# A nanobody against a PqqD family protein

The target is a PqqD family protein from Eubacteriales, or possibly one domain of it.

Target sequence: MKIKDGFIYRQVAGQHVVIPVGENIADFNGIVNLNETAAFMWLKLQEGSSQEQLVAALQNEFDVDAQQALQDVAAFVQDLRELKAIADE

Starting nanobody, numbered sequentially along the chain: QVQLVESGGGLVQPGGSLRLSCVDSRSISRITLMNWYRQAPGKERELVAALNSGGDTEYADSVKGRFTISRDNAKNTVYLQMRDLKPEDTAVYYCNLIEEGRISFSPWGQGTQVTVSS

A model of the two together, with the target as the first chain:
């Protein structure tokens, strides 16, 4: 899994924001804010990651158990698919 | 349906002042980031000012010392005080109020037009 091109990540007053640009505006035209765990997962997916790698990385960085990490990853991936932010195939 | 309402725009001469307001009538328990962006014709939308819930601010270099973002703690109202306005400040100004959460979506609204011309 990897984030598509056409999303700008930046920090604004210490907050993590993502802004769709170019053709991705057709799916959502606005600002997306991510909390700390979501921003961590976003940056990992910019490089590319499996769901299993993302779960392991989340547990390594945050104080979460395996079941909570799996649920958080699954929910975040679903949010990104709704935004059409993941490059499938 | 509850919406953000930007207001306070208008026509002003160079060197003038305006105060923009952003009001959200929704019952929102937590706002983590308050922003003003602007977009001039033929240009990309750019950050103007931001204020987080901790009171930290960020300003675009082009507006530092002239614009001030603030919040009325009794209301979910965000202000952009603009002083020493220049023709380059001519744009539609958009506000966003971002709620705390894993992921939060804040669509662009209609905005308020600011026009600075002699």
């Amino acid at each position: 899994m990897k984030i598509k091109d056409g999303f700008i990540y930046r920090q604004v007053a210490g907050q993590h924001v993502v802004i769709p640009v170019g053709e991705n505006i057709a799916d959502f035209n606005g600002i997306v804010n991510l909390n700390e765990t979501a921003a961590f997962m976003w940056l990992k997916l910019q490089e590319g990651s499996s769901q299993e790698q993302l779960v392991a990385a989340l547990q390594n960085e945050f104080d979460v158990d395996a079941q909570q990490a799996l649920q958080d990853v699954a929910a975040f991936v679903q949010d990104l698919r709704e935004l059409k932010a993941i490059a499938d195939e | 349906q509850v919406q953000l309402v930007e207001s306070g725009g208008g026509l002003v001469q160079p060197g003038g002042s305006l105060r923009l307001s952003c009001v959200d009538s929704r019952s929102i328990s937590r706002i983590t980031l308050m922003n003003w962006y602007r977009q001039a014709p033929g240009k990309e939308r750019e950050l103007v000012a931001a204020l987080n819930s901790g009171g930290d601010t960020e300003y675009a270099d082009s507006v530092k010392g002239r614009f001030t973002i603030s919040r009325d703690n009794a209301k979910n109202t965000v202000y952009l005080q603009m002083r020493d306005l220049k023709p380059e400040d001519t744009a539609v100004y958009y506000c966003n109020l971002i709620e705390e959460g894993r992921i939060s979506f804040s669509p662009w609204g209609q905005g308020t037009q600011v026009t600075v011309s002699s």

All structures here are computed, and each effect on binding is a prediction drawn from them, not a measurement.

## CDR3 and the target's helices

The first mutant has valine in place of the binder's Ile103, and it outperforms the starting design in silico. Isoleucine rests against the target's Val32, Leu34 and Asp79. Valine, one carbon shorter, keeps Leu34 and Asp79 but trades Val32 for Phe76, suggesting that a compact branched group fits better between strand and helix. This becomes the best design so far.

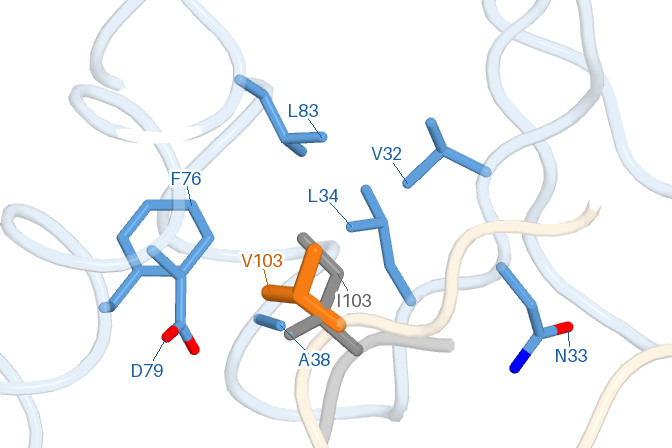
Valine in place of Ile103 near the target's Val32, Leu34, Phe76 and Asp79, with the old side chain gray, the new one orange and target residues blue. In every panel, a dashed line is a polar contact in that particular model; only those that persist from model to model count as bonds in the text.

Next come leucines in place of the binder's Asn52 and Asn96, with alanine in place of Val103. The predicted effect is negative. Leu52 cannot make asparagine's hydrogen bond to the backbone of target Ala13, and Ala103 only grazes the surface valine covers, while Leu96 still meets target Ile31. Either loss could account for the result.

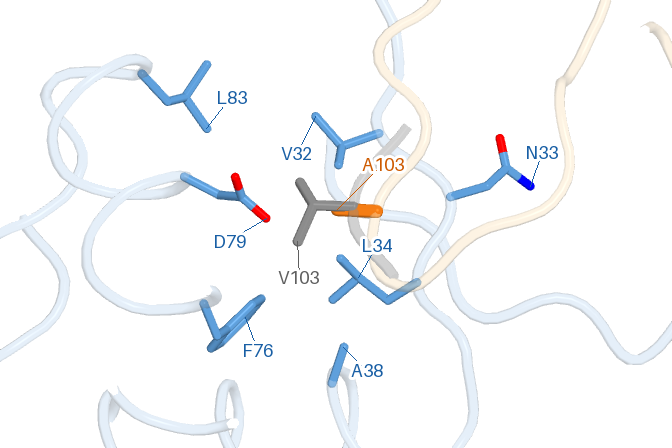
Alanine in place of Val103, with the target's Val32, Leu34, Phe76 and Asp79.

Glutamine in place of the binder's Arg102 is predicted to be harmless. Arginine lies against the target's Asn35, Ala75 and Phe76 and forms a salt bridge with Asp79. Glutamine keeps the contact and backbone pairing with Asn35, and gains a hydrogen bond to the backbone of target Asp72. That bond may offset the lost salt bridge. With no net gain, arginine stays.

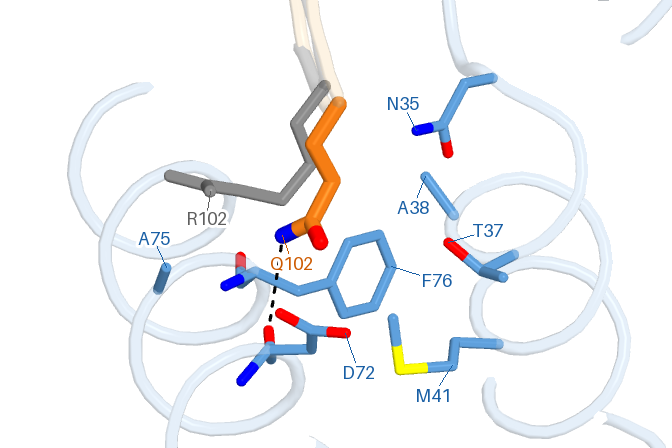
Glutamine in place of Arg102, beside the target's Asn35, Asp72, Ala75 and Phe76.

With histidine in place of Asn96 and leucine in place of Arg102, the binder scores far below the best design so far. His96 still touches target Ile31. Leu102 settles against the target's Thr37, Ala38 and Phe76 but, unlike glutamine, offers no polar substitute for the salt bridge. The binder's Glu58 also loses its salt bridge to target Arg10, so the disturbance is not just local.

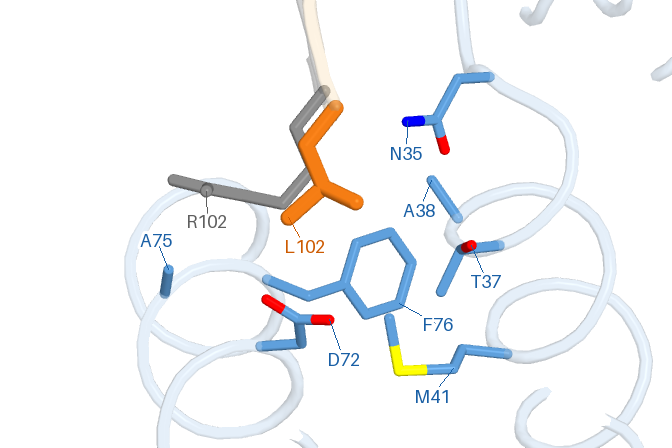
Leucine in place of Arg102, near the target's Thr37, Ala38 and Phe76.

## CDR1, CDR2 and the strands beside Ala13

Isoleucine in place of the binder's Leu33 is predicted to be harmful. Both isomers contact the target's Val12 and Gln15, but the mutant loses the hydrogen bond from binder Thr32 to Gln15 and the salt bridge from binder Glu58 to target Arg10. Branching nearer the backbone may shift the surrounding loops.

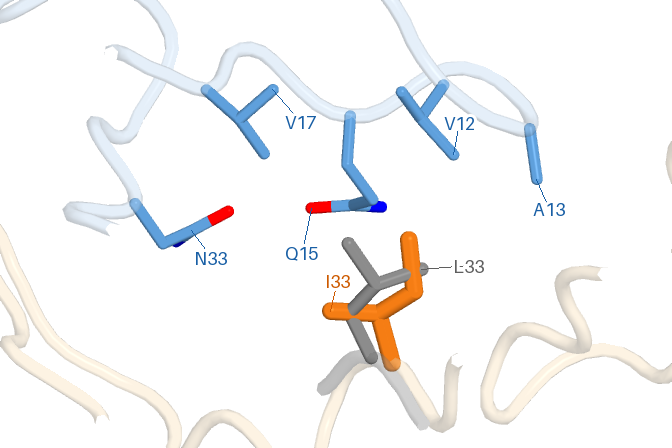
Isoleucine in place of Leu33, with the target's Val12 and Gln15.

A mutant with valine in place of the binder's Ala50 and methionine in place of Gly101 underperforms severely in silico. Ala50 originally just brushes the target's Val12 and Ala13, and Gly101 its Asn33 and Asn35. The mutant yields no reliable complex, so its contacts are unknown. Light contact need not mean spare room, and either larger residue may crowd its site.

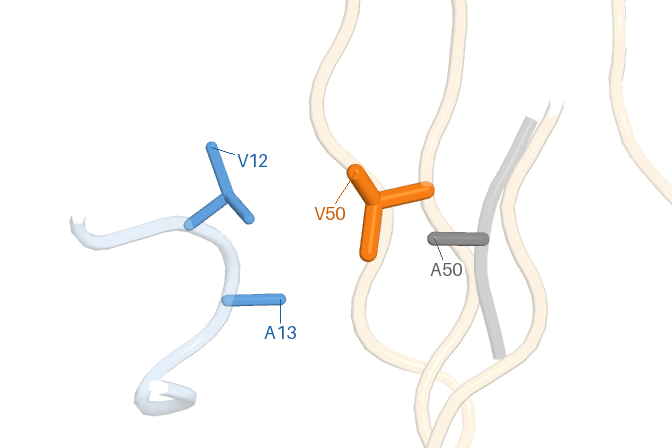
Valine in place of Ala50, shown with the target's Val12 and Ala13.

## Along the CDR3 strand

Glycine in place of the binder's Phe105 scores about level with the best design so far. The ring lies on the target's Phe28, Asn29 and Gly30, whereas glycine makes only glancing contact. Binder Pro107 now meets Phe28 and may compensate. A large aromatic group thus appears dispensable here, though Phe105 is retained.

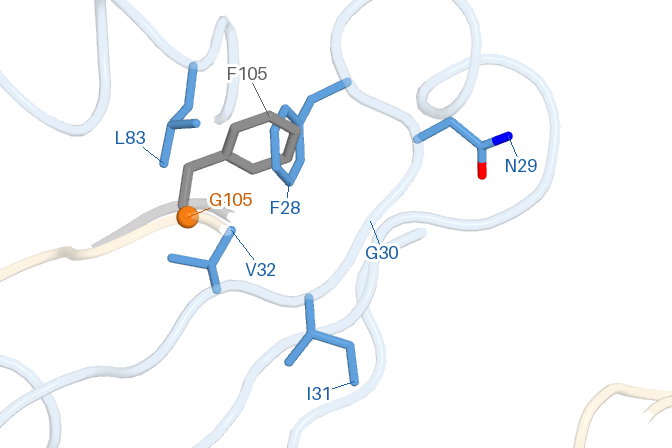
Glycine in place of Phe105, beside the target's Phe28, Asn29 and Gly30.

Glycines in place of the binder's Asn52 and Ser104 have a negative predicted effect. Gly52 gives up the hydrogen bond to target Ala13, as Leu52 does. Gly104 keeps the backbone pairing with target Asn33, although glycine's flexibility generally suits a strand poorly. The two effects cannot be separated.

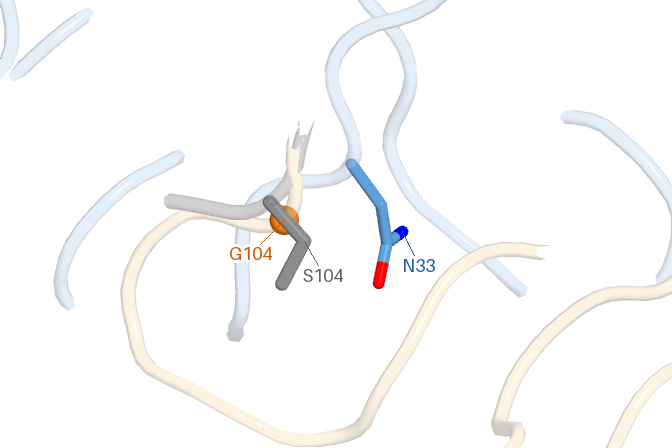
Glycine in place of Ser104, next to the target's Asn33.

The next mutant has tyrosine in place of the binder's Asn96, histidine in place of Arg102 and threonine in place of Ser104. It scores far below the best design so far. The original residues meet the target's Ile31, Asn35 and Asn33 respectively, but no trustworthy arrangement emerges for their replacements. Crowding by the new rings is one possible cause.

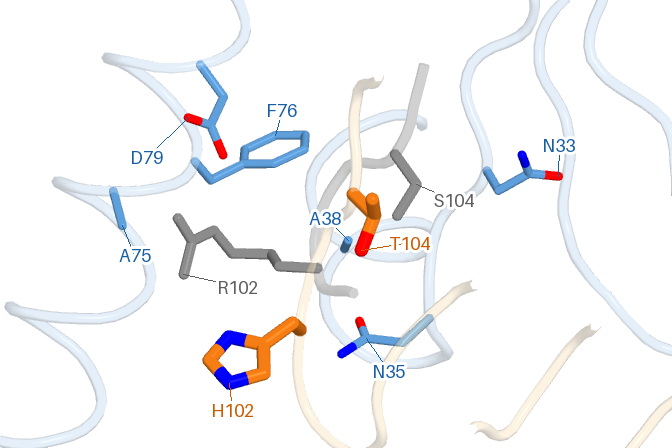
Histidine in place of Arg102 and threonine in place of Ser104, with the target's Asn33, Asn35, Phe76 and Asp79.

Tyrosine in place of the binder's Arg102, together with tryptophan in place of Phe105, underperforms in silico. Tyr102 loses the salt bridge but reaches the backbone of target Asp72, as glutamine does. Trp105 keeps target Phe28 and exchanges Asn29 and Gly30 for Leu83. Binder Val103 loses contact with target Asp79, hinting that the added bulk displaces the loop.

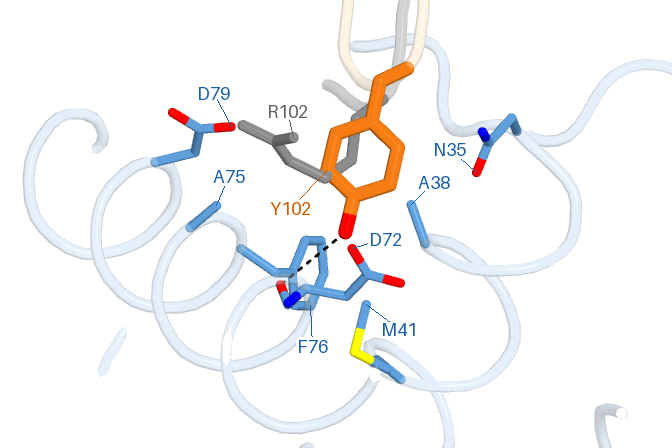
Tyrosine in place of Arg102, among the target's Asn35, Ala38, Asp72 and Phe76.

## Around the target's Gln15 and Ile31

Valine in place of the binder's Thr32 and leucine in place of Ile98 are together predicted to be helpful. Valine has threonine's shape without its hydroxyl, and it replaces a hydrogen bond to target Gln15 with packing against that residue. Leu98 keeps isoleucine's partners, the target's Ile31 and Asn33. The visible difference is at position 32, but this pair alone cannot assign credit. Both changes enter the best design so far.

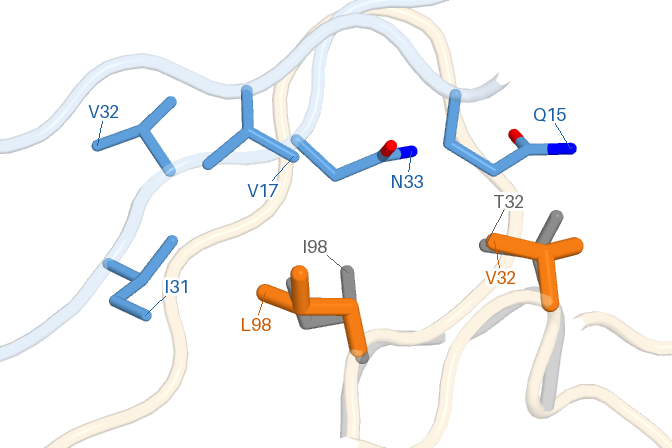
Leucine in place of Ile98 and valine in place of Thr32, with the target's Gln15, Ile31 and Asn33.

For tyrosine in place of the binder's new Val32 and leucine in place of Arg102, the predicted effect is strongly negative. Tyr32 still leans on target Gln15. Leu102 again gives up the salt bridge to target Asp79 and lies against Thr37 and Ala38. Its presence in another large decline casts suspicion on a purely nonpolar side chain here, though it is never tested alone.

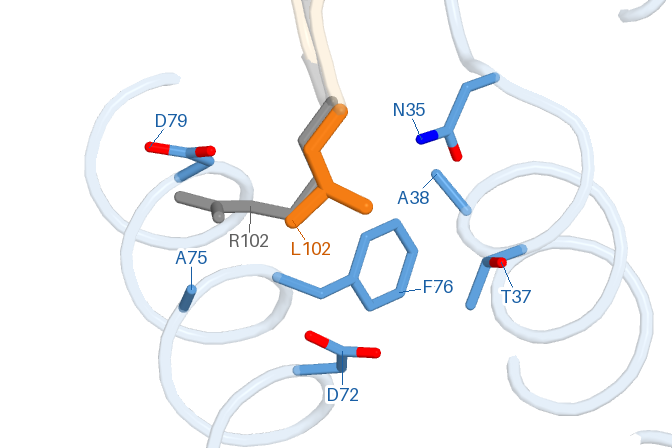
Leucine in place of Arg102, with the target's Thr37, Ala38, Ala75, Phe76 and Asp79.

Phenylalanine in place of the binder's Leu33, aspartate in place of Ala50 and tyrosine in place of Asn96 are jointly predicted to be very harmful. The model cannot place this mutant with confidence. The original residues sit near the target's nonpolar Val12 or Ile31, where larger rings might clash and a buried charge would be costly.

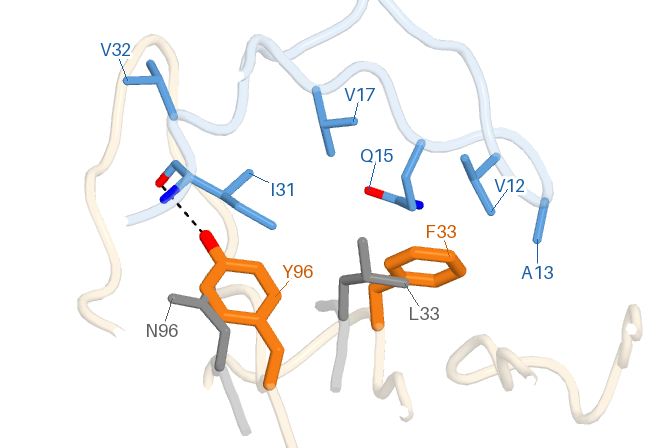
Phenylalanine in place of Leu33 and tyrosine in place of Asn96, with the target's Val12, Gln15 and Ile31.

## CDR3 beside the target's Asn33

With leucine in place of Ser104, the binder scores below the best design so far. The backbone pairing with target Asn33 survives, and leucine adds no packing of its own. Binder Arg102 moves off target Phe76 and onto Asn35, but these small shifts do not clearly explain the decline.

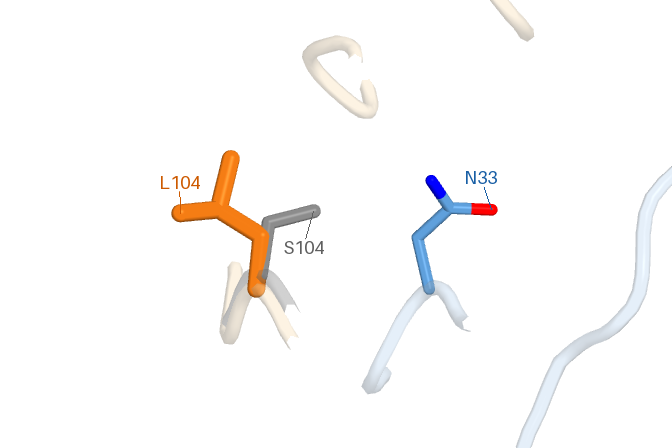
Leucine in place of Ser104, beside the target's Asn33.

Another mutant has methionine in place of the binder's Ile31, glutamine in place of Arg102 and threonine in place of Ser104. It outperforms the best design so far in silico, and all three changes are carried forward. Neither residue at position 31 touches the target consistently. Gln102 again trades the salt bridge for a bond to the backbone of target Asp72, and Thr104 keeps the pairing with target Asn33. Binder Gly101 gains a backbone hydrogen bond with target Asn35. Threonine favors strands and may steady this one, but its share is uncertain, and it also appears in an earlier mutant that fares very poorly.

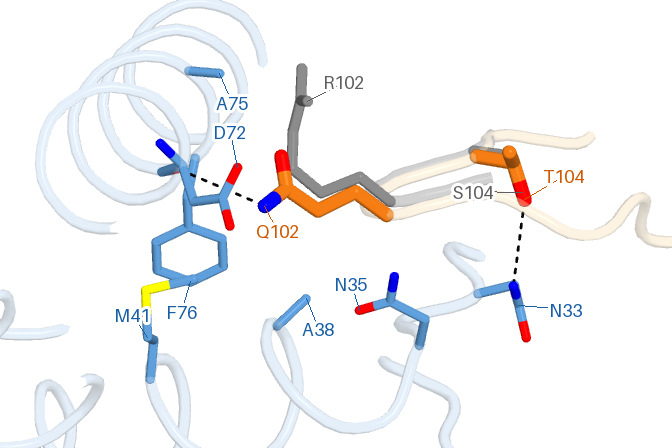
Glutamine in place of Arg102 and threonine in place of Ser104, near the target's Asn33, Asn35 and Asp72.

Restoring isoleucine in place of the binder's Leu98 has a neutral predicted effect, so leucine remains. Either isomer covers the target's Ile31 and Asn33. Backbone hydrogen bonds from binder Glu99 and Gly101 disappear, while Phe105 finds other partners. This tolerance suggests that the binder's Val32 supplies the earlier gain, although the background has since changed.

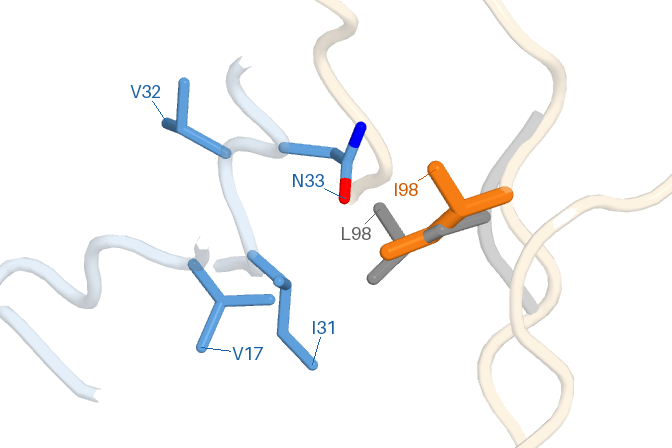
Isoleucine in place of Leu98, with the target's Ile31 and Asn33.

Alanine in place of the binder's Thr104, leucine in place of Phe105 and aspartate in place of Ser106 together underperform by a wide margin in silico. Backbone pairing with the target's Ile31 and Asn33 persists, and Asp106 even adds a hydrogen bond to Asn33. However, Leu105 leaves target Phe28, and binder Leu98 loses target Ile31. Since position 105 tolerates glycine, the new charge or the weaker strand preference at 104 may matter more than the missing ring.

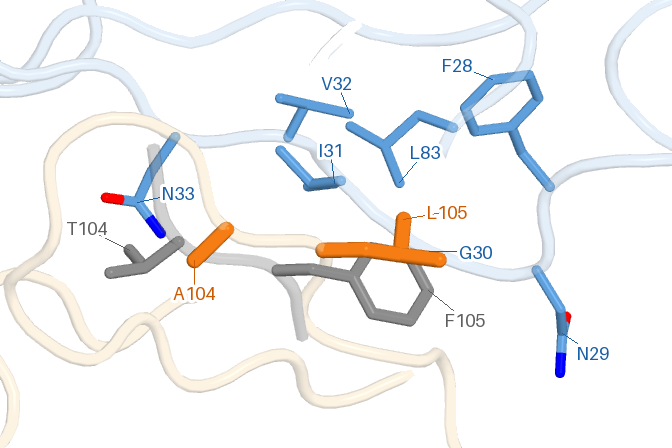
Leucine in place of Phe105 and alanine in place of Thr104, with the target's Phe28, Gly30, Ile31 and Asn33.

## The whole interface

The best design overall differs from the starting nanobody by Met31, Val32, Leu98, Gln102, Val103 and Thr104. It scores far above the start, and its interface is predicted with confidence.

Final sequence: QVQLVESGGGLVQPGGSLRLSCVDSRSISRMVLMNWYRQAPGKERELVAALNSGGDTEYADSVKGRFTISRDNAKNTVYLQMRDLKPEDTAVYYCNLLEEGQVTFSPWGQGTQVTVSS

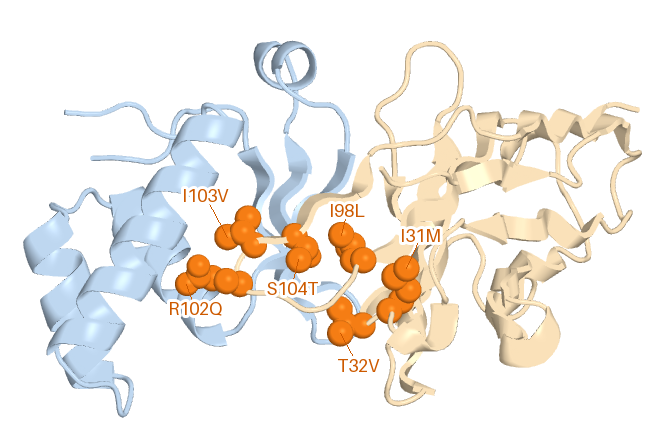
The final complex, with the target pale blue, the binder pale orange and side chains that differ from the start as orange spheres.

## What this target wants from a binder

The predictions favor a CDR3 that pairs with the target like an extra strand, with binder positions 102, 104, 106 and 108 bonding to the backbones of target Asn35, Asn33, Ile31 and Asn29. Along it they prefer valine at 103, facing the target's Leu34 and Phe76, and a flexible polar residue such as glutamine or arginine at 102. Serine or threonine suits 104, either leucine or isoleucine serves at 98, and the ring at 105 appears optional.

On the neighboring patch, the favored binder has Val32 and Leu33 against the target's Gln15, with Leu33 and Leu47 covering target Val12. Its Asn52 and Glu58 bond to the backbone of target Ala13, and Glu58 pairs with target Arg10. Binder Tyr37, Asn96 and Trp108 surround target Ile31.

The predictions argue against isoleucine at binder position 33 and leucine at 104, each harmful on its own in silico. On weaker evidence from combined changes, they also discourage enlarging the binder's Ala50, Asn96 or Gly101, replacing Asn52, and putting leucine or a ring at 102 or aspartate at 106.